A minibinder against a GMP-PDE delta subunit family protein

The starting design is a 92-residue minibinder that lays one strand alongside a strand of its target, a GMP-PDE delta subunit family protein from Parabasalia, and rests a helix against the neighbouring target loop. All structures here are computed, and every change in binding is a prediction, not a measurement.

Target sequence: MSEYIQVNSDPQAQRILKGFKLISLTLKNSSNGKVAWTSKDWTDDVFSAVKDAHLPKEMLGYPAVGREIVFSTEEAIKEFRIQQDILVHGQNIEQWNYKFGFVIPGSENSWETIVEAAGEGNMLPAEYLSGNMYILTSFYAGNLFISRSVVRVFYE

Starting design: MEKEKKLDIEIPLSEKDKIRTSFPVDKDFYEDLKNAVFNGSEEDREKVFEKHESDNGGYLLQYLMEAKEELSEEDFNDLLKNVFEEFEKVFQ

Co-folded model of the target and the binder:
Amino acid sequence: MSEYIQVNSDPQAQRILKGFKLISLTLKNSSNGKVAWTSKDWTDDVFSAVKDAHLPKEMLGYPAVGREIVFSTEEAIKEFRIQQDILVHGQNIEQWNYKFGFVIPGSENSWETIVEAAGEGNMLPAEYLSGNMYILTSFYAGNLFISRSVVRVFYE
Amino acid sequence: MEKEKKLDIEIPLSEKDKIRTSFPVDKDFYEDLKNAVFNGSEEDREKVFEKHESDNGGYLLQYLMEAKEELSEEDFNDLLKNVFEEFEKVFQ
């Protein structure tokens, strides 16, 4: 079991989670809009199991990545936001916070964000990252942790 | 009973963030809003807010009021135009 999988037993978090679905995650080359990777066949275990993602090596050279998150909710969610953590060989090397805001009950939503690459000169080689890089996407209602998607990255 | 319709709108958050949201709204809200906007007084519009404060129409209105605080006048007017256009597509 991955230590990155996290459960919040708080009744309020569980009520939101019961009606919350992470439908897909898609990564694109922001310069031309071409899809580099998209989640497929995500099921009820998206928050309870590590998912493998096989990304093209070329993605490491993108100046900016377009990220699309598609999700739905039954309950209203106030101050919906995500925190993304990039872990390499167990070390948290990047942390990003993105705010969505209010989520209307019964809605299906797509959220596109342009994510700019880190500064030049500090890119790590694909061979070092592949199989050892985890992207944790933590979903919050304000300060209330709801759920986490854990993706293990392979560069090919 | 009429089937619930979905309103599908695009909401700008910033230059780097774009949201598209689709959610159910009912015909009663659309008719109330349309009458209040085109034929009503300010008091009539306030009554629409009160009637719908706990349904998706009210949630949309709250969202628009928050967007008004953060967007330029031009960007907010574009959002309002988009919202009314989508309502007309759904309930026409």
């Amino acid at each position: 079991m991955s230590e990155y999988i996290q459960v919040n037993s708080d009744p309020q978090a569980q009520r939101i989670l019961k009606g919350f679905k992470l439908i897909s995650l898609t990564l694109k080359n922001s310069s031309n809009g071409k899809v580099a990777w998209t989640s497929k066949d995500w099921t009820d275990d998206v928050f309870s199991a590590v998912k493998d993602a096989h990304l093209p090596k070329e993605m490491l050279g993108y100046p900016a990545v377009g990220r699309e998150i598609v999700f739905s909710t039954e309950e209203a969610i106030k101050e919906f936001r995500i925190q993304q953590d990039i872990l390499v060989h167990g070390q948290n090397i990047e942390q990003w916070n993105y705010k969505f805001g209010f989520v209307i009950p019964g809605s299906e939503n797509s959220w596109e964000t342009i994510v700019e690459a880190a500064g030049e000169g500090n890119m790590l080689p694909a061979e070092y990252l592949s199989g050892n890089m985890y992207i944790l996407t933590s979903f919050y209602a304000g300060n209330l942790f709801i759920s986490r998607s854990v993706v293990r990255v392979f560069y090919e | 009973m009429e089937k619930e319709k979905k309103l599908d709108i695009e909401i700008p958050l910033s230059e780097k963030d774009k949201i598209r949201t689709s959610f159910p709204v009912d015909k009663d809200f659309y008719e109330d809003l349309k009458n209040a906007v085109f034929n009503g007084s300010e008091e009539d519009r306030e009554k629409v807010f009160e009637k719908h404060e706990s349904d998706n129409g009210g949630y949309l209105l709250q969202y628009l009021m928050e967007a008004k605080e953060e967007l330029s006048e031009e960007d907010f007017n574009d959002l309002l135009k988009n919202v009314f256009e989508e309502f007309e597509k759904v309930f026409q």

The binder's Lys16, Lys18, Arg20 and Ser22 pair backbone to backbone with the target's Ile114, Glu112, Ser110 and Glu108. Between them, binder Asp17 hydrogen-bonds to target Trp111 and Thr113, and Ile19 lies against Phe100 and Trp111. From the binder's third helix, Asn56 and Tyr59 meet the target loop running from Phe102 to Pro105. Residues numbered 100 or above always belong to the target. Each candidate carries one mutation and is compared with the incumbent, the best design so far.

What does Arg20→His do on the binder's pairing strand? Prediction: it is expected to leave affinity about the same. Arginine and histidine both bond to the target's Ser110 through the backbone, which does not depend on a long, charged side chain. The starting design remains the incumbent.

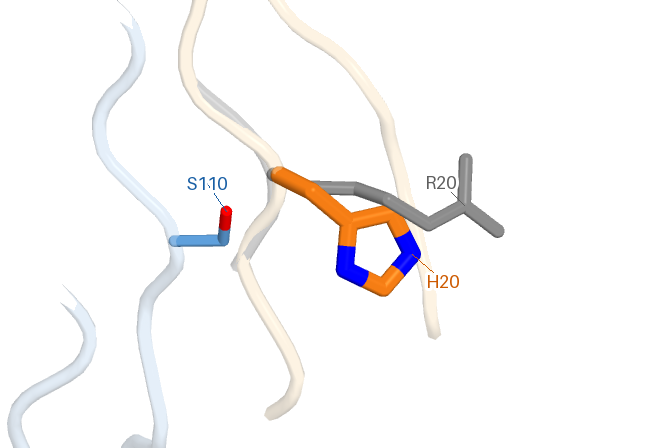
Arg20→His beside target Ser110, with the old side chain in gray, the new one in orange and the target in blue. Throughout, dashed lines are the polar contacts of just the one model drawn; the text follows the consensus of the predictions, so the two can differ.

What happens when Asn56→Gln lengthens an amide side chain in the helix by one carbon? Prediction: the mutation is expected to reduce affinity. Asparagine both touches the target's Ile104 and hydrogen-bonds to the backbone of Pro105, whereas glutamine keeps only the bond. Binder Pro24 also leaves Gly106, although Gln62 and Tyr63 now reach Phe102. The shorter amide probably fits this loop more closely, and Asn56 stays.

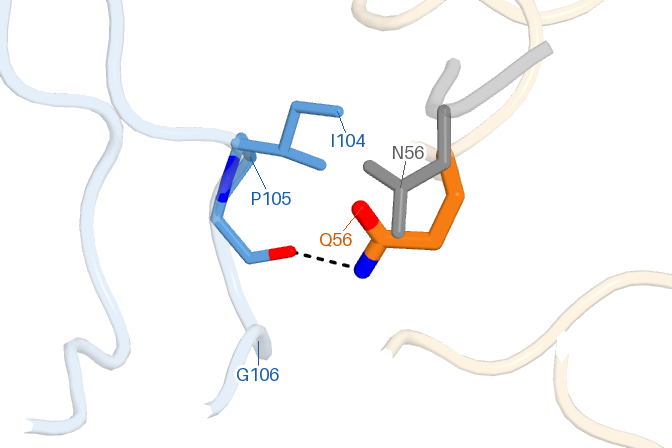
Asn56→Gln with target Ile104, Pro105 and Gly106.

One helical turn along, how does Tyr59→Glu fare? Prediction: it is expected to reduce affinity sharply. Tyrosine rests against the target's Phe102 and Pro105. Glutamate touches both, and Ile104 too, but binder Asn56 loses its bond to Pro105. A charged group is probably a poor substitute for a broad ring among these nonpolar side chains, however many it touches. The candidate is dropped.

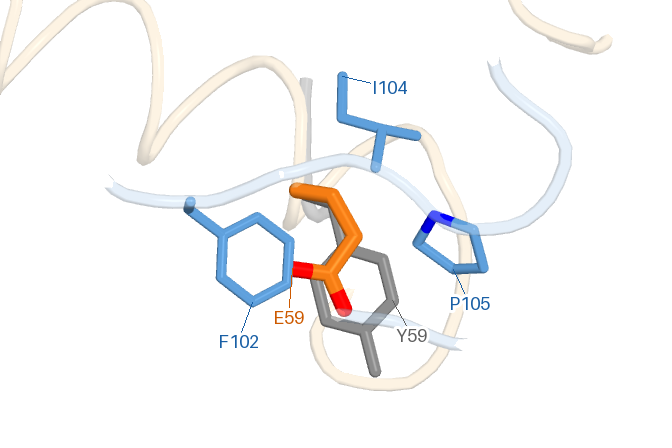
Tyr59→Glu with target Phe102, Ile104 and Pro105.

Back on the strand, what comes of Lys18→Arg, opposite the target's Glu112? Prediction: affinity is expected to hold roughly steady. Arginine keeps the backbone pairing and adds a salt bridge to that glutamate. Charge pairs exposed to water often contribute little, which may be the case here. Lys18 is retained.

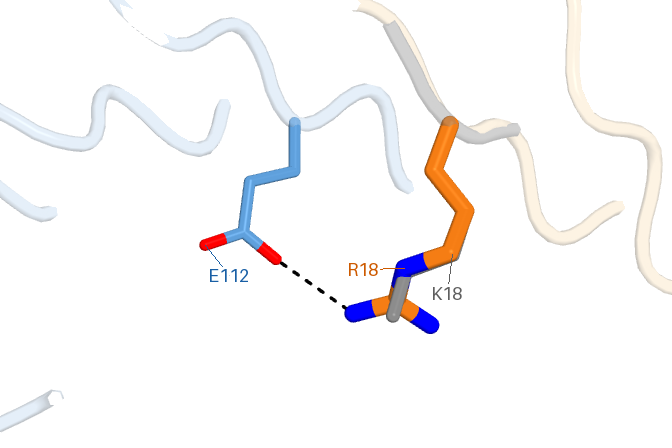
Lys18→Arg opposite target Glu112.

And Tyr59→Leu, which puts a nonpolar side chain without a ring into the helix? Prediction: this is expected to reduce affinity. Leucine meets the same Phe102 and Pro105 as tyrosine, yet the bond from binder Asn56 to Pro105 disappears again. Being hydrophobic seems insufficient, and the ring's shape may help seat the helix. The incumbent stands.

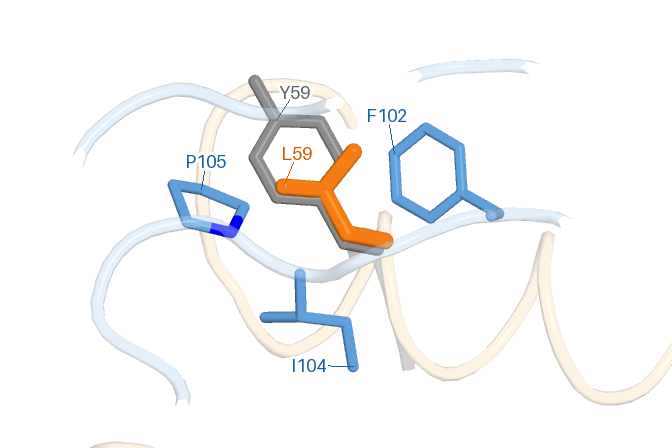
Tyr59→Leu with target Phe102, Ile104 and Pro105.

What about Tyr63→Gln, a turn further down the helix? Prediction: the mutation is expected to enhance affinity. The tyrosine has no consistent contact with the target, while glutamine hydrogen-bonds to the backbone of Phe102 and lies against Ile104. Elsewhere, binder Leu13 gains contact with Phe100, Lys18 with Glu112 and Gln62 with Phe102, as Pro24 leaves Gly106.

A loop often has backbone groups free to bond, and a flexible amide can reach one while its carbons cover a nonpolar neighbour. That pairing of roles plausibly explains the gain. This candidate becomes the incumbent, and Gln63 is carried forward.

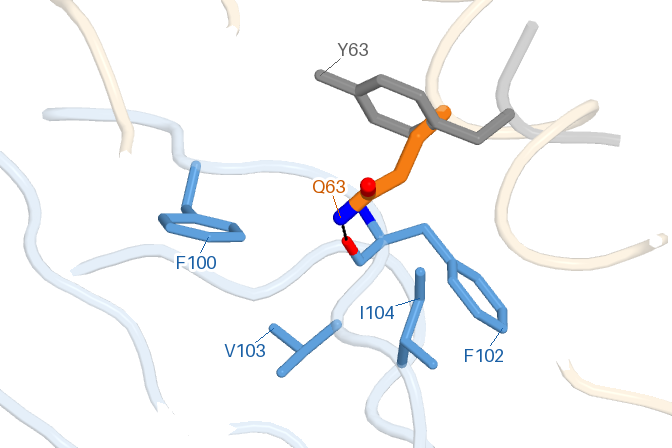
Tyr63→Gln with target Phe100, Phe102, Val103 and Ile104.

With Gln63 in place, what does Lys18→Arg do? Prediction: again, little change in affinity is expected. The backbone bond to the target's Glu112 persists, but arginine gives up the lysine's close contact with that residue and this time forms no salt bridge. Neither difference seems to count for much, and lysine stays.

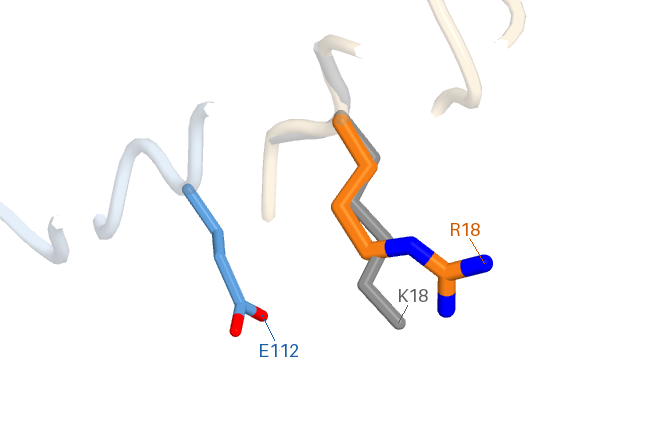
Lys18→Arg beside target Glu112.

How does the strand take Ser22→Thr? Prediction: affinity is expected to be essentially unchanged. Threonine's branched side chain generally suits strands, but here it makes the same backbone bond to the target's Glu108 as serine. Binder Lys16 settles closer against Glu116 without evident benefit, and the mutation is not kept.

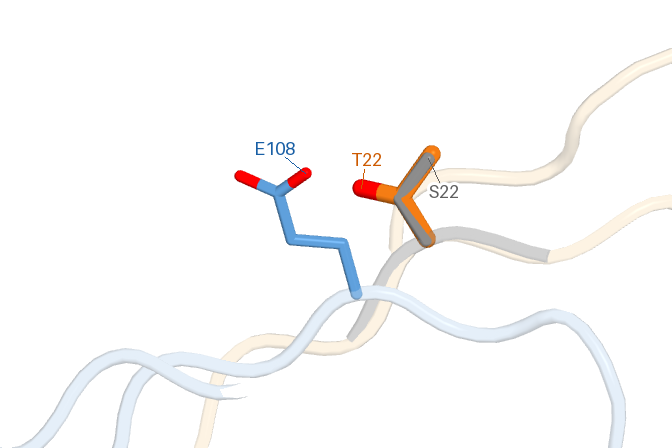
Ser22→Thr opposite target Glu108.

What follows from Glu15→Pro, in the binder loop leading into the strand? Prediction: it is expected to make no real difference to affinity. Proline restricts the backbone and removes a charge, but either residue only grazes the target's Ile114. A hydrogen bond that the incumbent makes from Glu66 to the backbone of target Phe102 is lost, apparently at little cost. Glu15 remains.

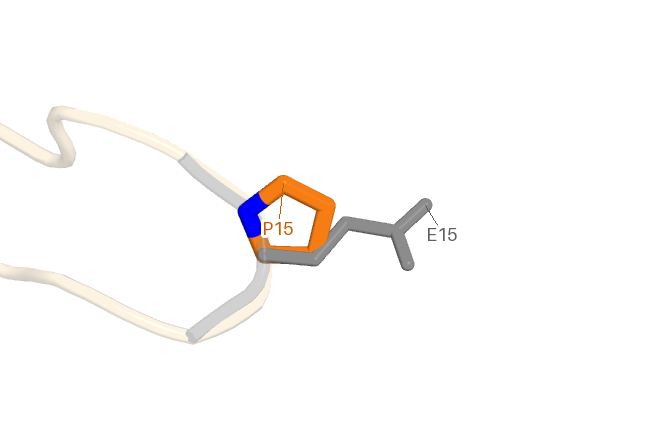
Glu15→Pro, with no target residue near enough to be drawn.

What is the effect of Ile19→His, where the strand faces the target's Phe100 and Trp111? Prediction: it is expected to enhance affinity. Histidine keeps isoleucine's contact with both aromatic residues and adds a hydrogen bond to Trp111. Meanwhile binder Leu13 leaves Phe100, and Asp17 loses its bond and contact with Thr113.

A flat ring containing nitrogen can lie against aromatics and also make a polar interaction, which isoleucine's side chain cannot do. That probably outweighs the losses. The candidate, carrying His19 and Gln63, takes over as incumbent.

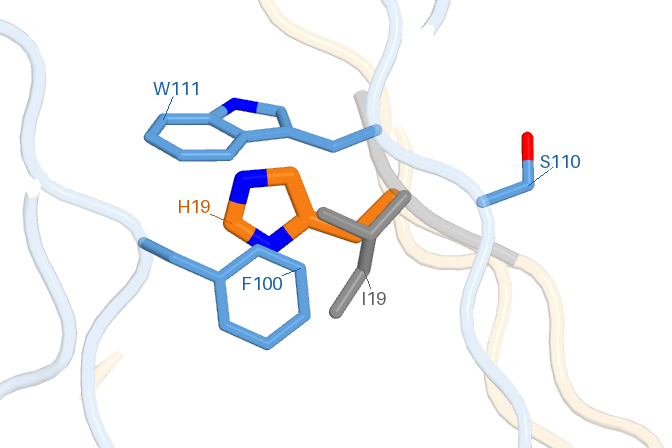
Ile19→His with target Phe100, Ser110 and Trp111.

Next door, what if Lys18→Ile removes the positive charge? Prediction: affinity is expected to stay much as it is. The backbone still pairs with the target's Glu112, and binder Arg20 now forms a salt bridge to that glutamate, perhaps compensating. With lysine, arginine and isoleucine all tolerated, position 18 seems to work chiefly through its backbone. The incumbent is unchanged.

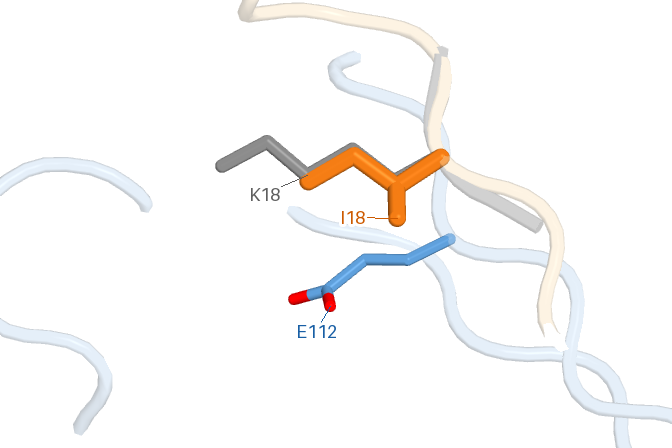
Lys18→Ile opposite target Glu112.

How does a larger aromatic, Tyr59→Trp, do in the helix? Prediction: it is expected to reduce affinity. In this incumbent tyrosine touches the target's Phe102, Ile104 and Pro105, and so does tryptophan, but binder Asn56 loses its bond to Pro105. As with glutamate and leucine, the replacement reaches the loop yet disturbs a neighbour, suggesting that the particular fit of tyrosine matters. It stays.

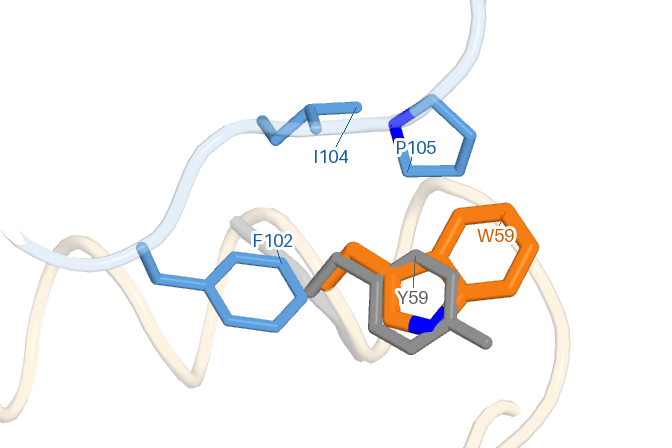
Tyr59→Trp with target Phe102, Ile104 and Pro105.

What does Arg20→His do now that its neighbour is His19? Prediction: no appreciable shift in affinity is expected. As in the starting design, both side chains leave the backbone bond to the target's Ser110 intact. Arg20 is kept.

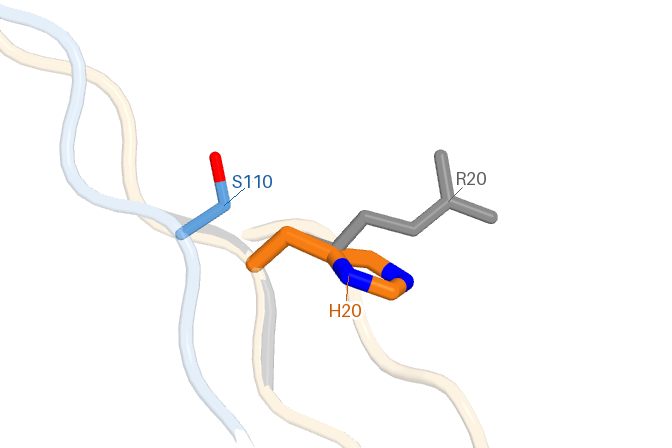
Arg20→His beside target Ser110.

What about Gln62→Leu, at a helix position touching the target's Phe102? Prediction: the candidate is expected to have about the incumbent's affinity. Leucine might seem a natural partner for a phenyl ring, but it only reproduces the contact glutamine already makes. The position appears to accept either, and glutamine remains.

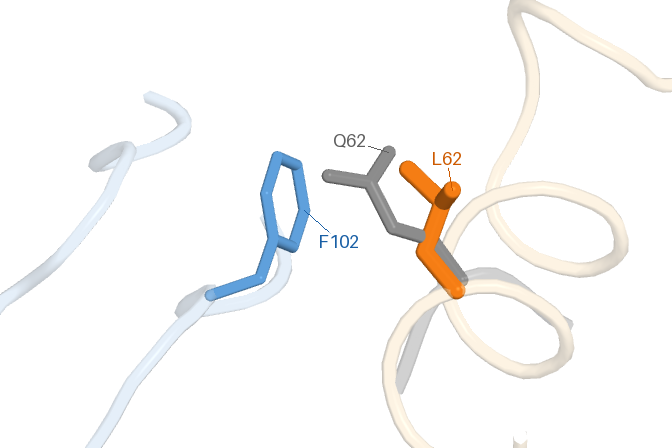
Gln62→Leu beside target Phe102.

And how does the branched side chain of Tyr59→Ile fare? Prediction: it is expected to reduce affinity greatly. Isoleucine still touches the target's Phe102, Ile104 and Pro105. Binder Glu66 loses its bond to Phe102, while Pro24 regains Gly106.

These contacts do not explain so large a drop, since the Glu66 bond also vanishes with Glu15→Pro to little effect. The Asn56 bond survives here, so its loss cannot account for every result at position 59. The likelier common thread is that no replacement reproduces tyrosine's size and shape. The candidate is set aside.

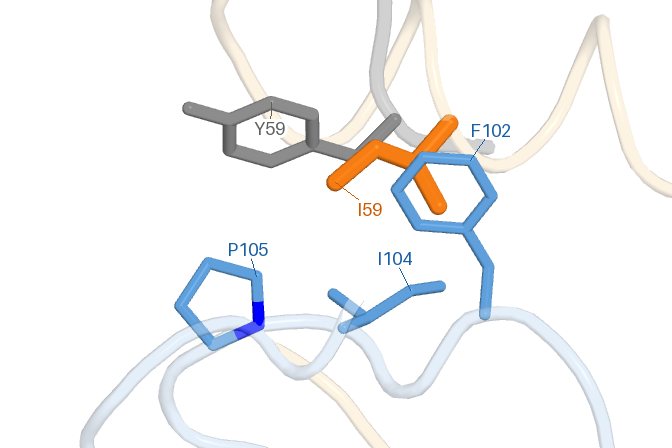
Tyr59→Ile with target Phe102, Ile104 and Pro105.

What comes of Arg20→Lys, which trades one positive side chain for another on the strand? Prediction: affinity is expected to remain similar. Lysine keeps the backbone bond to the target's Ser110 and also leans against that residue, to no clear advantage. The incumbent holds.

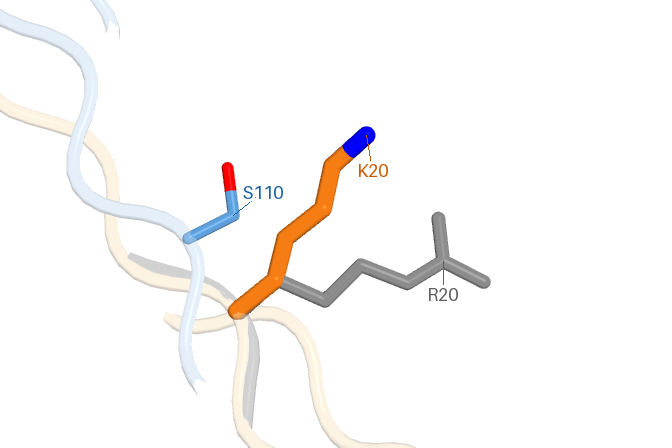
Arg20→Lys beside target Ser110.

The best design overall carries Tyr63→Gln and Ile19→His. Its interface is modelled with confidence, and together the two mutations are expected to enhance affinity greatly over the starting design.

Final design: MEKEKKLDIEIPLSEKDKHRTSFPVDKDFYEDLKNAVFNGSEEDREKVFEKHESDNGGYLLQQLMEAKEELSEEDFNDLLKNVFEEFEKVFQ

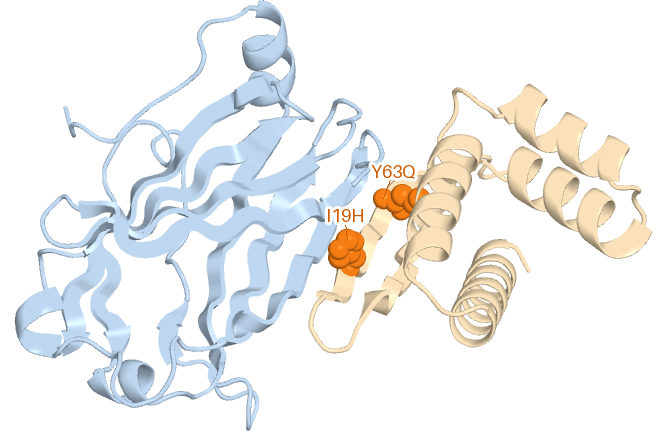
The whole final complex, with the target in pale blue, the binder in pale orange and the side chains that differ from the start as orange spheres.

What, then, does this target want from a binder? The predictions favor a strand whose backbone, at positions 16, 18, 20 and 22, pairs with the target from Ile114 to Glu108. The side chains tried at 18, 20 and 22 are largely interchangeable, and an added salt bridge to Glu112 brings no predicted gain. Position 19 is more discriminating, favoring histidine, which lies against Phe100 and Trp111 while hydrogen-bonding to the latter. Binder Lys16, Asp17, Thr21 and Phe23 also touch the target, though their side chains go untested.

At the target's Phe102 to Pro105 loop, the predictions favor a helix that covers the nonpolar side chains and bonds to the backbone. That means a short amide, asparagine, at 56 for Ile104 and Pro105, tyrosine at 59 across the loop, and glutamine at 63 to bond with Phe102 and touch Ile104. Position 62 takes glutamine or leucine. They argue against lengthening Asn56 and against replacing Tyr59 with a charged, aliphatic or bulkier aromatic residue, even one that touches the same parts of the target.